Client: The target is a DNA polymerase beta domain protein region from Chrysiogenaceae: MLHEALKQTNLTAEETRALEKALKQVKTKFAKVVTNAVIYGSTIKQSEPVKRKDLNVLVIMNQKDNDVARSLEEVLEQVDKKIKLDLKILSLEEYVAEAHLESSFYRKVTQEGVEIYKNDELLEPVSS
The starting antibody Fv, with heavy (H:) and light (L:) chains each numbered sequentially, is: VH: QVQLKESGPGLVAPSQSLSITCTVSGFSLSDATVHWVRQPPGKGLEWLGVIINIIPISYNSALMSRLSINRDNSKSQVFLKLNSLQTDDTAIYYCARYNITDDENKDYWGQGTLVTVSA VL: DIQMTQSPASLSASVGETVTITCRASENRMFMFAWYQHKQGKSPQLLVYNIYYLFEGVPSRFSGSGSGTQFSLKINSLQPEDFGSYYCQHMMRESNTFGGGTKLEIK

This is the structural model for those sequences.
């Protein structure tokens, strides 16, 4: 999933490695919590490489939990010494609130973003 | 200009299926959220479902077993299908989009299409 | 699902009066709350989103308020064009229930 997603981007090898480290932590420590992750920013889809200080990452959690959100920040922002991940953490309900009315943030993420992680098991509704 | 228009069958028999097409223009459907709402005669508004990017489509839980929503971004169309029709599925059906960005703070609705389910 | 109990079901008032419509949610778990106007023969129109904020073109005589499980739409100095039906709605991932509606008739 990550390598296919990154074909749309101009991320550097260092930025890619930072994301690989972050996703490894998500899969090992937050597999029951994180439903989606999306990198975004006005520069990531440009044809020419761009030097960036930060890489913006939307992380969606299945339920609102401030302690888990703090843990996500502590773990994921420290995965790499050179590349800072600037996390935006929303619950599913907070993301849906942005999405229902197509807020500026929702449009920014859908136009600029590339999805790098999805946990289908956390997103599948129970059949009824 | 942003426009949505519903197109449906008008009259349908019970137990059959209803298909409604929402055709949009003036915006890219691939980036948009589209809502479906209906109003039975003499009754209130009922939300049917919403199609959102990144997460799966959400449906009204009471209709979920009979209802599907799909889109074709290349044709700028969203499709609503309701199976196993009953007479109380008679309603005006609407598709809608909202936008609360810094440049725009408006809602956009189709004019609605009446579907009558009658033997 | 969250149930929305809207009151009153119908209301008659004169031009220039102030009216208030209320909604009570069955749970305090909503993330987005909105008010709609729906006139017969027309499409619905959003008036208020996120409890307080007016959509573009909505007159300032409309205002929303609320907290917890109780929400209100207030219309000051009622005008003839304000007659019609009004609906509250919560918006969540899997529940987007409208209230039962209030029919506002101008005397």
């Amino acid at each position: 999933m990550l390598h296919e997603a990154l074909k749309q981007t101009n991320l550097t090898a260092e930025e890619t490695r930072a994301l690989e480290k972050a996703l490894k932590q998500v899969k090992t420590k937050f597999a029951k919590v994180v439903t989606n992750a999306v990198i975004y920013g006005s520069t990531i889809k440009q044809s020419e490489p761009v030097k960036r200080k930060d890489l913006n990452v939307l992380v969606i959690m299945n339920q609102k939990d401030n302690d888990v959100a703090r843990s996500l920040e502590e773990v994921l922002e420290q995965v790499d010494k050179k590349i800072k991940l600037d996390l935006k953490i929303l619950s599913l309900e907070e993301y849906v609130a942005e999405a229902h009315l197509e807020s500026s943030f929702y449009r920014k993420v859908t136009q600029e973003g590339v999805e790098i992680y999805k946990n289908d098991e956390l997103l599948e509704p129970v059949s009824s | 200009q942003v426009q949505l228009k519903e197109s449906g069958p008008g009259l349908v028999a019970p137990s059959q299926s209803l298909s409604i097409t929402c055709t949009v223009s003036g915006f890219s459907l691939s980036d948009a959220t589209v809502h479906w709402v209906r109003q039975p005669p003499g009754k209130g508004l009922e939300w049917l479902g919403v199609i959102i990017n990144i997460i799966p489509i959400s449906y009204n839980s009471a209709l979920m077993s009979r209802l599907s929503i799909n889109r074709d971004n290349s044709k700028s169309q969203v499709f609503l299908k309701l199976n196993s029709l009953q007479t109380d599925d008679t309603a005006i059906y609407y598709c809608a989009r909202y936008n609360i960005t810094d440049d725009e703070n408006k809602d956009y609705w189709g004019q609605g299409t009446l579907v009558t389910v009658s033997a | 699902d969250i149930q929305m109990t809207q009151s009153p079901a119908s209301l008659s008032a004169s031009v220039g009066e102030t009216v208030t419509i209320t909604c009570r949610a069955s749970e305090n778990r909503m993330f987005m709350f909105a008010w709609y106007q729906h006139k017969q023969g027309k499409s619905p129109q959003l008036l208020v989103y996120n409890i307080y904020y007016l959509f573009e073109g909505v007159p300032s005589r409309f205002s929303g308020s609320g907290s917890g499980t109780q929400f209100s739409l207030k219309i000051n100095s009622l005008q003839p064009e304000d007659f019609g039906s009004y609906y509250c709605q919560h918006m969540m991932r899997e529940s987007n229930t409208f209230g039962g509606g209030t029919k506002l008739e101008i005397k």

Consultant: Every structure and outcome here is a computed prediction, with no experiment behind it.

Client: Is H:I54V together with H:R97Y harmful or helpful?

Consultant: Very harmful, the predictions say. In the starting design, H:Ile54 in CDR-H2 rests against target Asn36 and Tyr95, while H:Arg97 in CDR-H3 forms a salt bridge with target Glu102. The mutant cannot be placed reliably on the target, so its contacts are unknown. Valine offers less hydrophobic surface and tyrosine has no positive charge, but their effects cannot be separated here. The starting design remains the current lead.

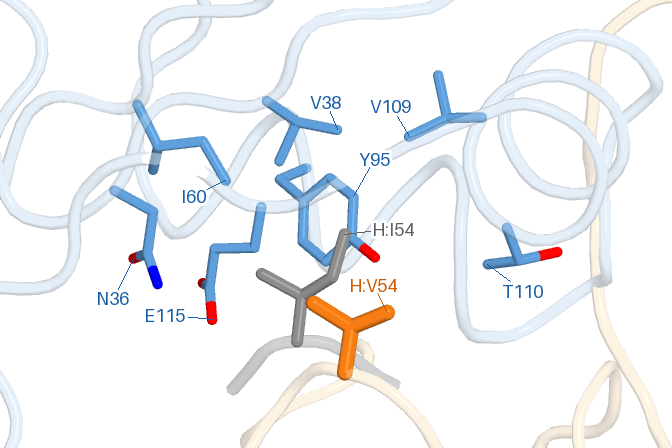
H:I54V is laid onto the earlier pose, with the old side chain gray, the new one orange, and target residues including Asn36, Val38 and Tyr95 blue. These views use one predicted model apiece and draw its polar contacts as dashes; some don't hold up in repeat predictions, and the text doesn't count them.

Client: Does H:I52F with H:Y98N make the binder stick better to the target?

Consultant: No, predicted binding is much worse. H:Ile52 in CDR-H2 lies against target Ala99, and H:Tyr98 in CDR-H3 against target Leu101. No dependable binding arrangement emerges for the mutant. Phenylalanine may crowd the target helix, or the small, polar asparagine may cover the leucine poorly. Either or both could be responsible, and neither is kept.

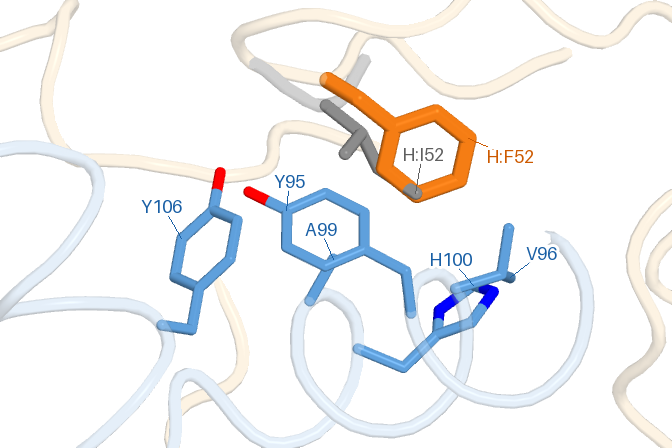
H:I52F is shown with target Tyr95, Val96, Ala99, His100 and Tyr106.

Client: State whether H:I54K is favourable or unfavourable for binding.

Consultant: Strongly unfavourable, as modelled. Lysine replaces the isoleucine beside target Asn36 and Tyr95, and the binder's position becomes uncertain. The likely difficulty is that a charged group must give up water to enter a partly hydrophobic patch. The current lead is unchanged.

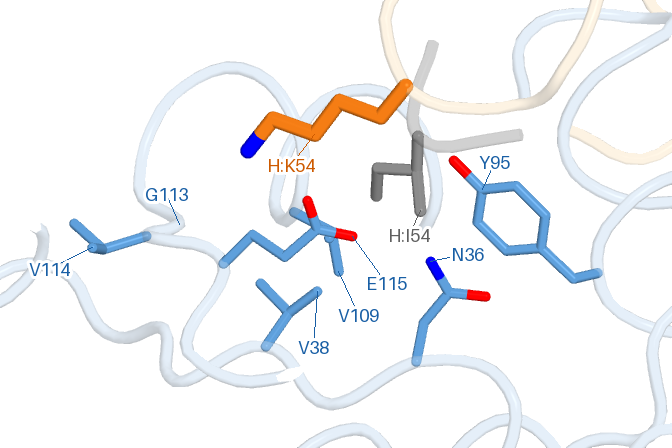
H:I54K is overlaid on the earlier pose near target Asn36, Val38, Tyr95 and Glu115.

Client: Is H:R97V on its own harmful or helpful?

Consultant: Harmful, apparently, and by a wide predicted margin. H:Arg97 pairs with target Glu102, although it also lies near the like charge of target Arg107. Valine would remove both the attraction and the repulsion, and the mutant has no trustworthy placement. I infer that the salt bridge and the long side chain's packing outweigh the repulsion. Arginine stays.

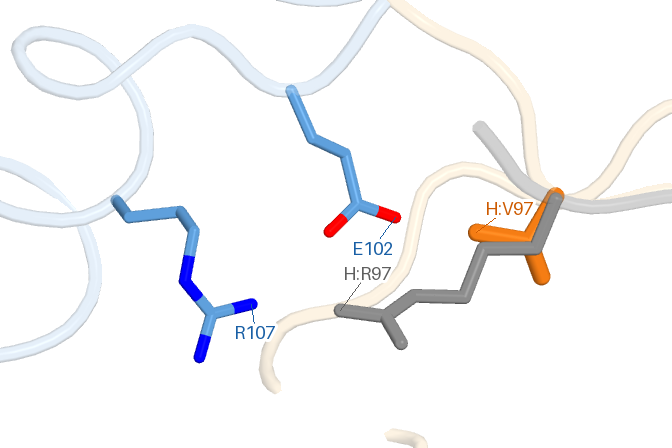
H:R97V is superimposed on the earlier pose beside target Glu102 and Arg107.

Client: Does the opposite charge, H:R97D, make the binder stick better?

Consultant: No, it is expected to make binding far worse, again without a reliable model of the complex. Aspartate could in principle attract target Arg107, but it is short and would put a negative charge near target Glu102. Like tyrosine and valine, it cannot supply the salt bridge to that glutamate, which may be the common problem. The starting design is still the current lead.

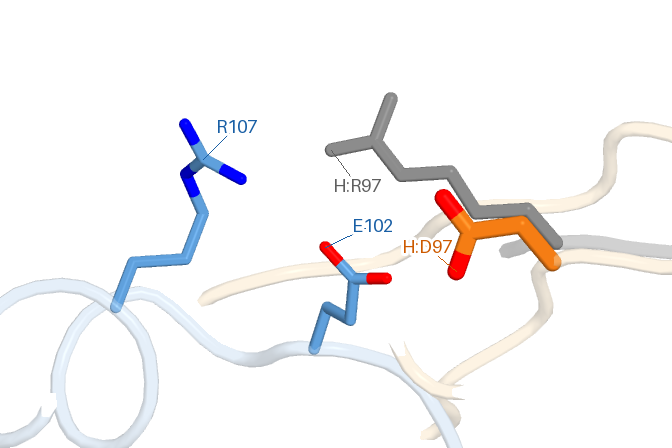
H:R97D is laid onto the earlier pose with target Glu102 and Arg107.

Client: State whether H:D31S is favourable or unfavourable.

Consultant: Favourable, according to the prediction. H:Asp31 in CDR-H1 only grazes target Glu102, Tyr106, Thr110 and Gln111. Serine settles against target Thr110 and hydrogen-bonds to it through the binder's backbone. A smaller, neutral residue may let the loop approach more closely, without a negative charge near target Glu102. This mutant becomes the current lead.

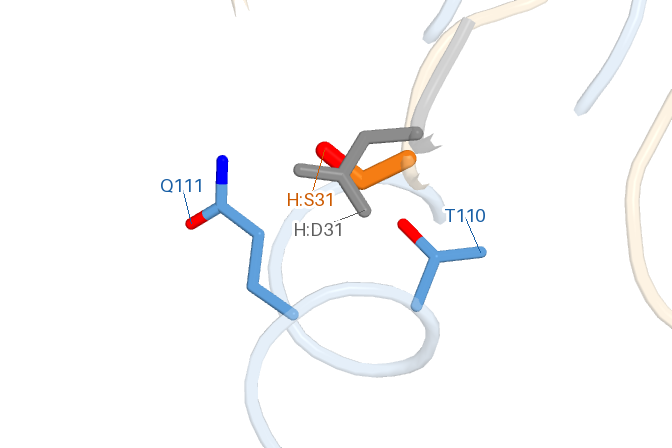
H:D31S appears next to target Thr110 and Gln111.

Client: Is adding H:T33R harmful or helpful?

Consultant: Severely harmful, in the computed comparison. H:Thr33 in CDR-H1 nestles among target Ala99, His100 and Glu102. It hydrogen-bonds to the backbone of target Ala99 and to target Tyr106, while its own backbone bonds to target Glu102. With arginine, no convincing complex is predicted. So long a side chain probably cannot fit where a short hydroxyl-bearing one does, and the replacement is dropped.

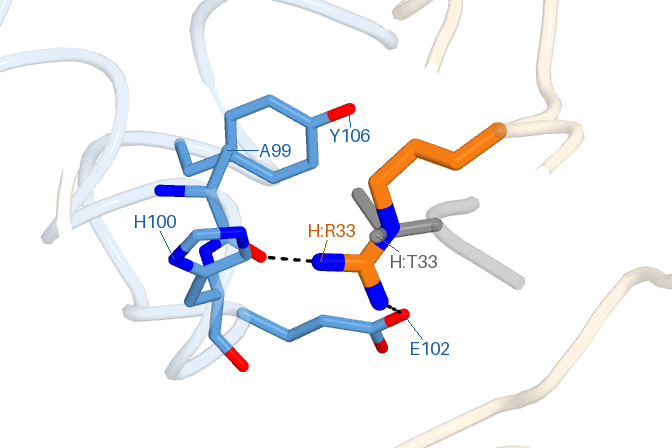
H:T33R is shown among target Ala99, His100, Glu102 and Tyr106.

Client: Does H:P56Y improve the binder's hold on the target?

Consultant: No, predicted binding falls sharply. H:Pro56 in CDR-H2 leans on target Leu123, whereas the tyrosine mutant's placement is too uncertain to read contacts from. Proline restricts the backbone and may shape this loop for its neighbours, or tyrosine may simply be too bulky. The current lead keeps proline.

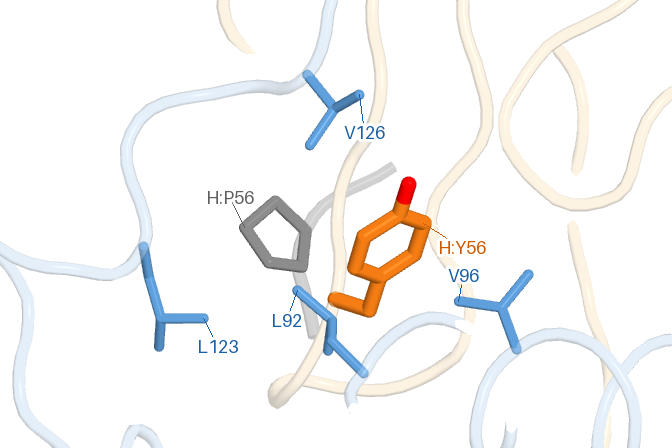
H:P56Y is drawn with target Leu92, Val96, Leu123 and Val126.

Client: State whether L:S95P is favourable or unfavourable for binding.

Consultant: Unfavourable, as predicted here. L:Ser95 in CDR-L3 just brushes target Ser128, and proline makes no consistent contact. Packing is also lost in the heavy chain, between H:Thr33 and target His100, H:Ile100 and target Ser103, and H:Thr101 and target Ser104. Proline may reshape its loop and so shift how the whole Fv sits. It is not carried forward.

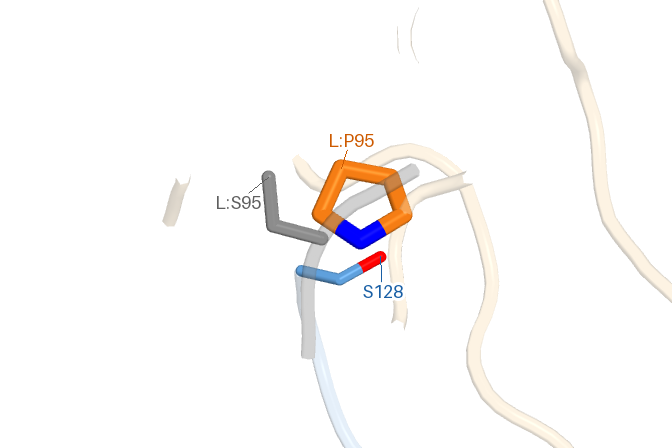
L:S95P is shown near target Ser128.

Client: Is H:N99V harmful or helpful?

Consultant: Helpful, the modelling suggests. H:Asn99 in CDR-H3 hydrogen-bonds to target Arg107, while valine only skims target Leu101, Glu102 and Arg107. The bond from H:Ser31 to target Thr110 also goes, as does the packing of H:Thr33 against target His100 and H:Ile100 against target Ser103. These contacts do not explain the gain, though valine might suit the loop's conformation. The current lead now carries H:D31S and H:N99V.

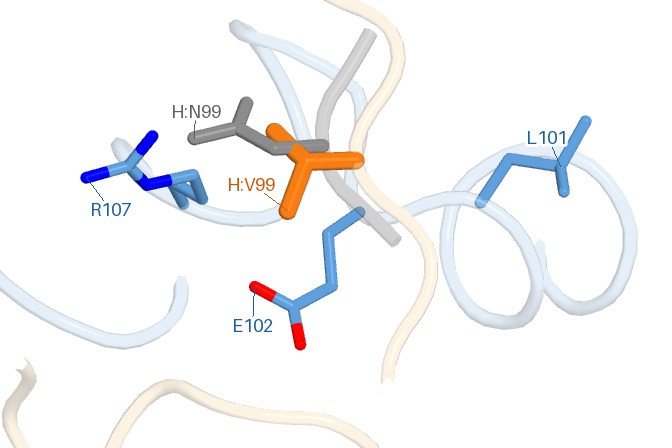
H:N99V appears with target Leu101, Glu102 and Arg107.

Client: Does L:M92Y make the binder stick better?

Consultant: No, computed binding is far worse. L:Met92 in CDR-L3 lies against target Glu93, and tyrosine keeps that contact and adds a hydrogen bond. H:Ser31 also regains its bond to target Thr110, and H:Glu104 forms a salt bridge with target Arg107. However, the backbone of L:Arg93 loses its hydrogen bond to target Glu93. The rigid ring may displace the loop, but the contacts hardly account for so large a drop. The current lead stands.

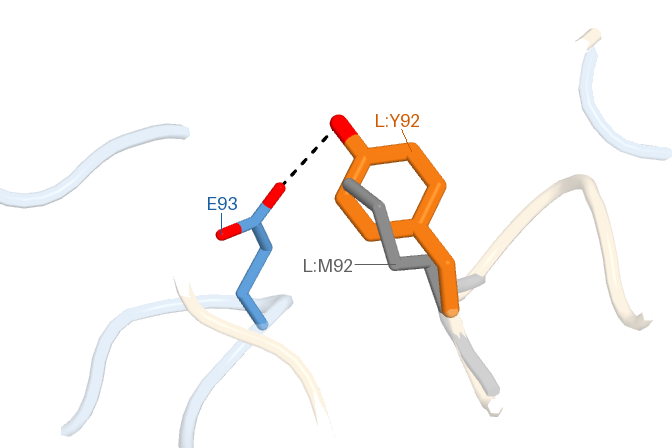
L:M92Y is drawn beside target Glu93.

Client: State whether H:T33V is favourable or unfavourable.

Consultant: Unfavourable for predicted binding. Valine has nearly threonine's shape, with a methyl in place of the hydroxyl. It fits against target Ala99, Glu102 and Tyr106 and keeps the backbone bond to Glu102, but the side-chain hydrogen bonds to Ala99 and Tyr106 disappear. H:Asn53 also loses its packing against target Tyr106, and new bonds from H:Ser31 to target Tyr106 and Thr110 do not appear to compensate. Taken with the arginine mutant, this suggests that both small size and the hydroxyl matter. Threonine is retained.

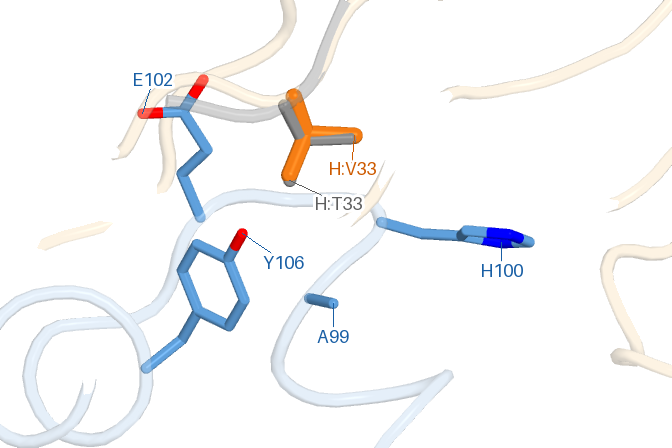
H:T33V is shown with target Ala99, His100, Glu102 and Tyr106.

Client: Is H:I54F combined with H:I100M harmful or helpful?

Consultant: Helpful, with a large predicted gain. In the current lead, H:Ile54 contacts target Asn36, Val38 and Tyr95. Phenylalanine preserves a backbone hydrogen bond to target Asn36 and lies against target Val38, Thr110 and Glu115. In CDR-H3, H:Met100 keeps isoleucine's packing and backbone-to-backbone bond with target Leu101.

Elsewhere, H:Ile52 gains contact with target Tyr95 and Tyr106, and the backbone of H:Asp102 bonds to target Ser104, while H:Asn53 gives up its packing against target Tyr106. The aromatic ring plausibly fills the space between the target's strands and helix better, but neither replacement appears alone, so the credit belongs to the pair. Both join the current lead.

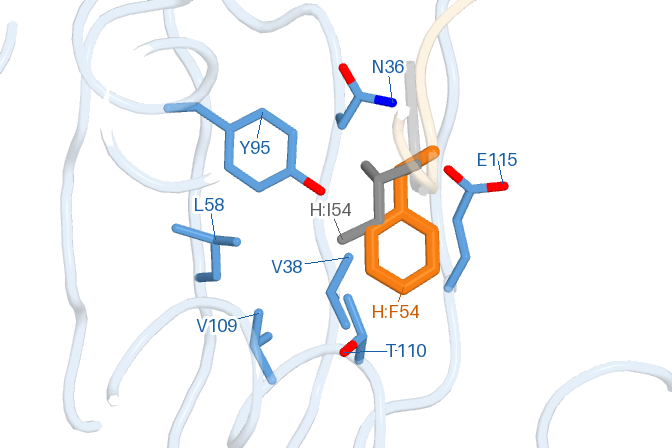
H:I54F is shown among target residues including Asn36, Val38, Tyr95, Thr110 and Glu115.

Client: Does H:D102E with L:M92L make the binder stick better?

Consultant: No, predicted binding stays roughly where it was. H:Asp102 in CDR-H3 has a backbone hydrogen bond to target Ser104, which glutamate only lightly contacts. L:Leu92 rests on target Glu93 as methionine does, and framework residue H:Met64 picks up contact with target Pro125. Both replacements are conservative and seem tolerated together, although opposing effects could be cancelling. Neither is adopted.

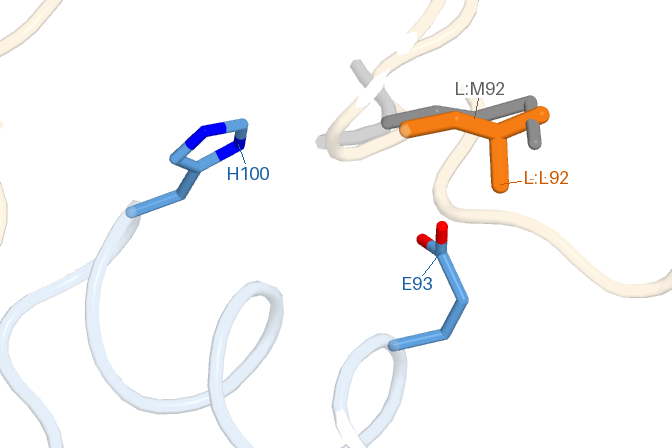
L:M92L appears beside target Glu93 and His100.

Client: Which design comes out best overall?

Consultant: The one carrying H:D31S, H:I54F, H:N99V and H:I100M, with the light chain unchanged. It has a confidently modelled interface and is predicted to bind far better than the start. Its sequence is: VH: QVQLKESGPGLVAPSQSLSITCTVSGFSLSSATVHWVRQPPGKGLEWLGVIINFIPISYNSALMSRLSINRDNSKSQVFLKLNSLQTDDTAIYYCARYVMTDDENKDYWGQGTLVTVSA VL: DIQMTQSPASLSASVGETVTITCRASENRMFMFAWYQHKQGKSPQLLVYNIYYLFEGVPSRFSGSGSGTQFSLKINSLQPEDFGSYYCQHMMRESNTFGGGTKLEIK

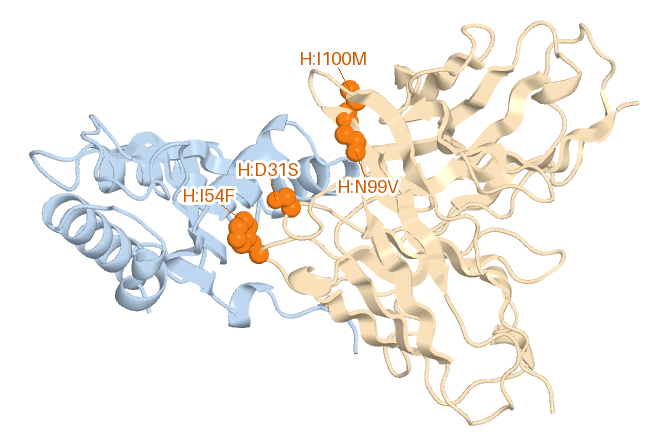
The whole final complex is shown with the target pale blue, the binder pale orange, and the side chains that differ from the start as orange spheres.

Client: What does this target want from a binder?

Consultant: The predictions favour precise polar contacts and hydrophobic cover around the target stretch from Ala99 to Glu102. H:Thr33 supplies a small hydroxyl-bearing side chain for target Ala99 and Tyr106, H:His35 bonds to the backbone of target His100, and H:Arg97 provides the positive partner for target Glu102. H:Tyr98, H:Met100, L:Met32 and L:Tyr49 surround target Leu101 with aromatic and nonpolar surface.

They also favour a largely hydrophobic CDR-H2, with H:Ile52 against target Tyr95 and Ala99, H:Phe54 against target Val38 and Thr110, and H:Ile55 and H:Pro56 on target Leu123. The support for H:Phe54 comes only in combination with H:Met100. A small, neutral H:Ser31 and a nonpolar H:Val99 each help. At target Glu93, L:Met92 serves, leucine appears tolerable, and the backbone bond from L:Arg93 seems worth preserving.

The predictions argue against losing the charge of H:Arg97, enlarging H:Thr33 or removing its hydroxyl, and making the replacements H:I54K, H:P56Y, L:M92Y or L:S95P, or H:I52F together with H:Y98N. Overall, they appear to favour a good fit that keeps the central contacts intact over simply adding hydrogen bonds.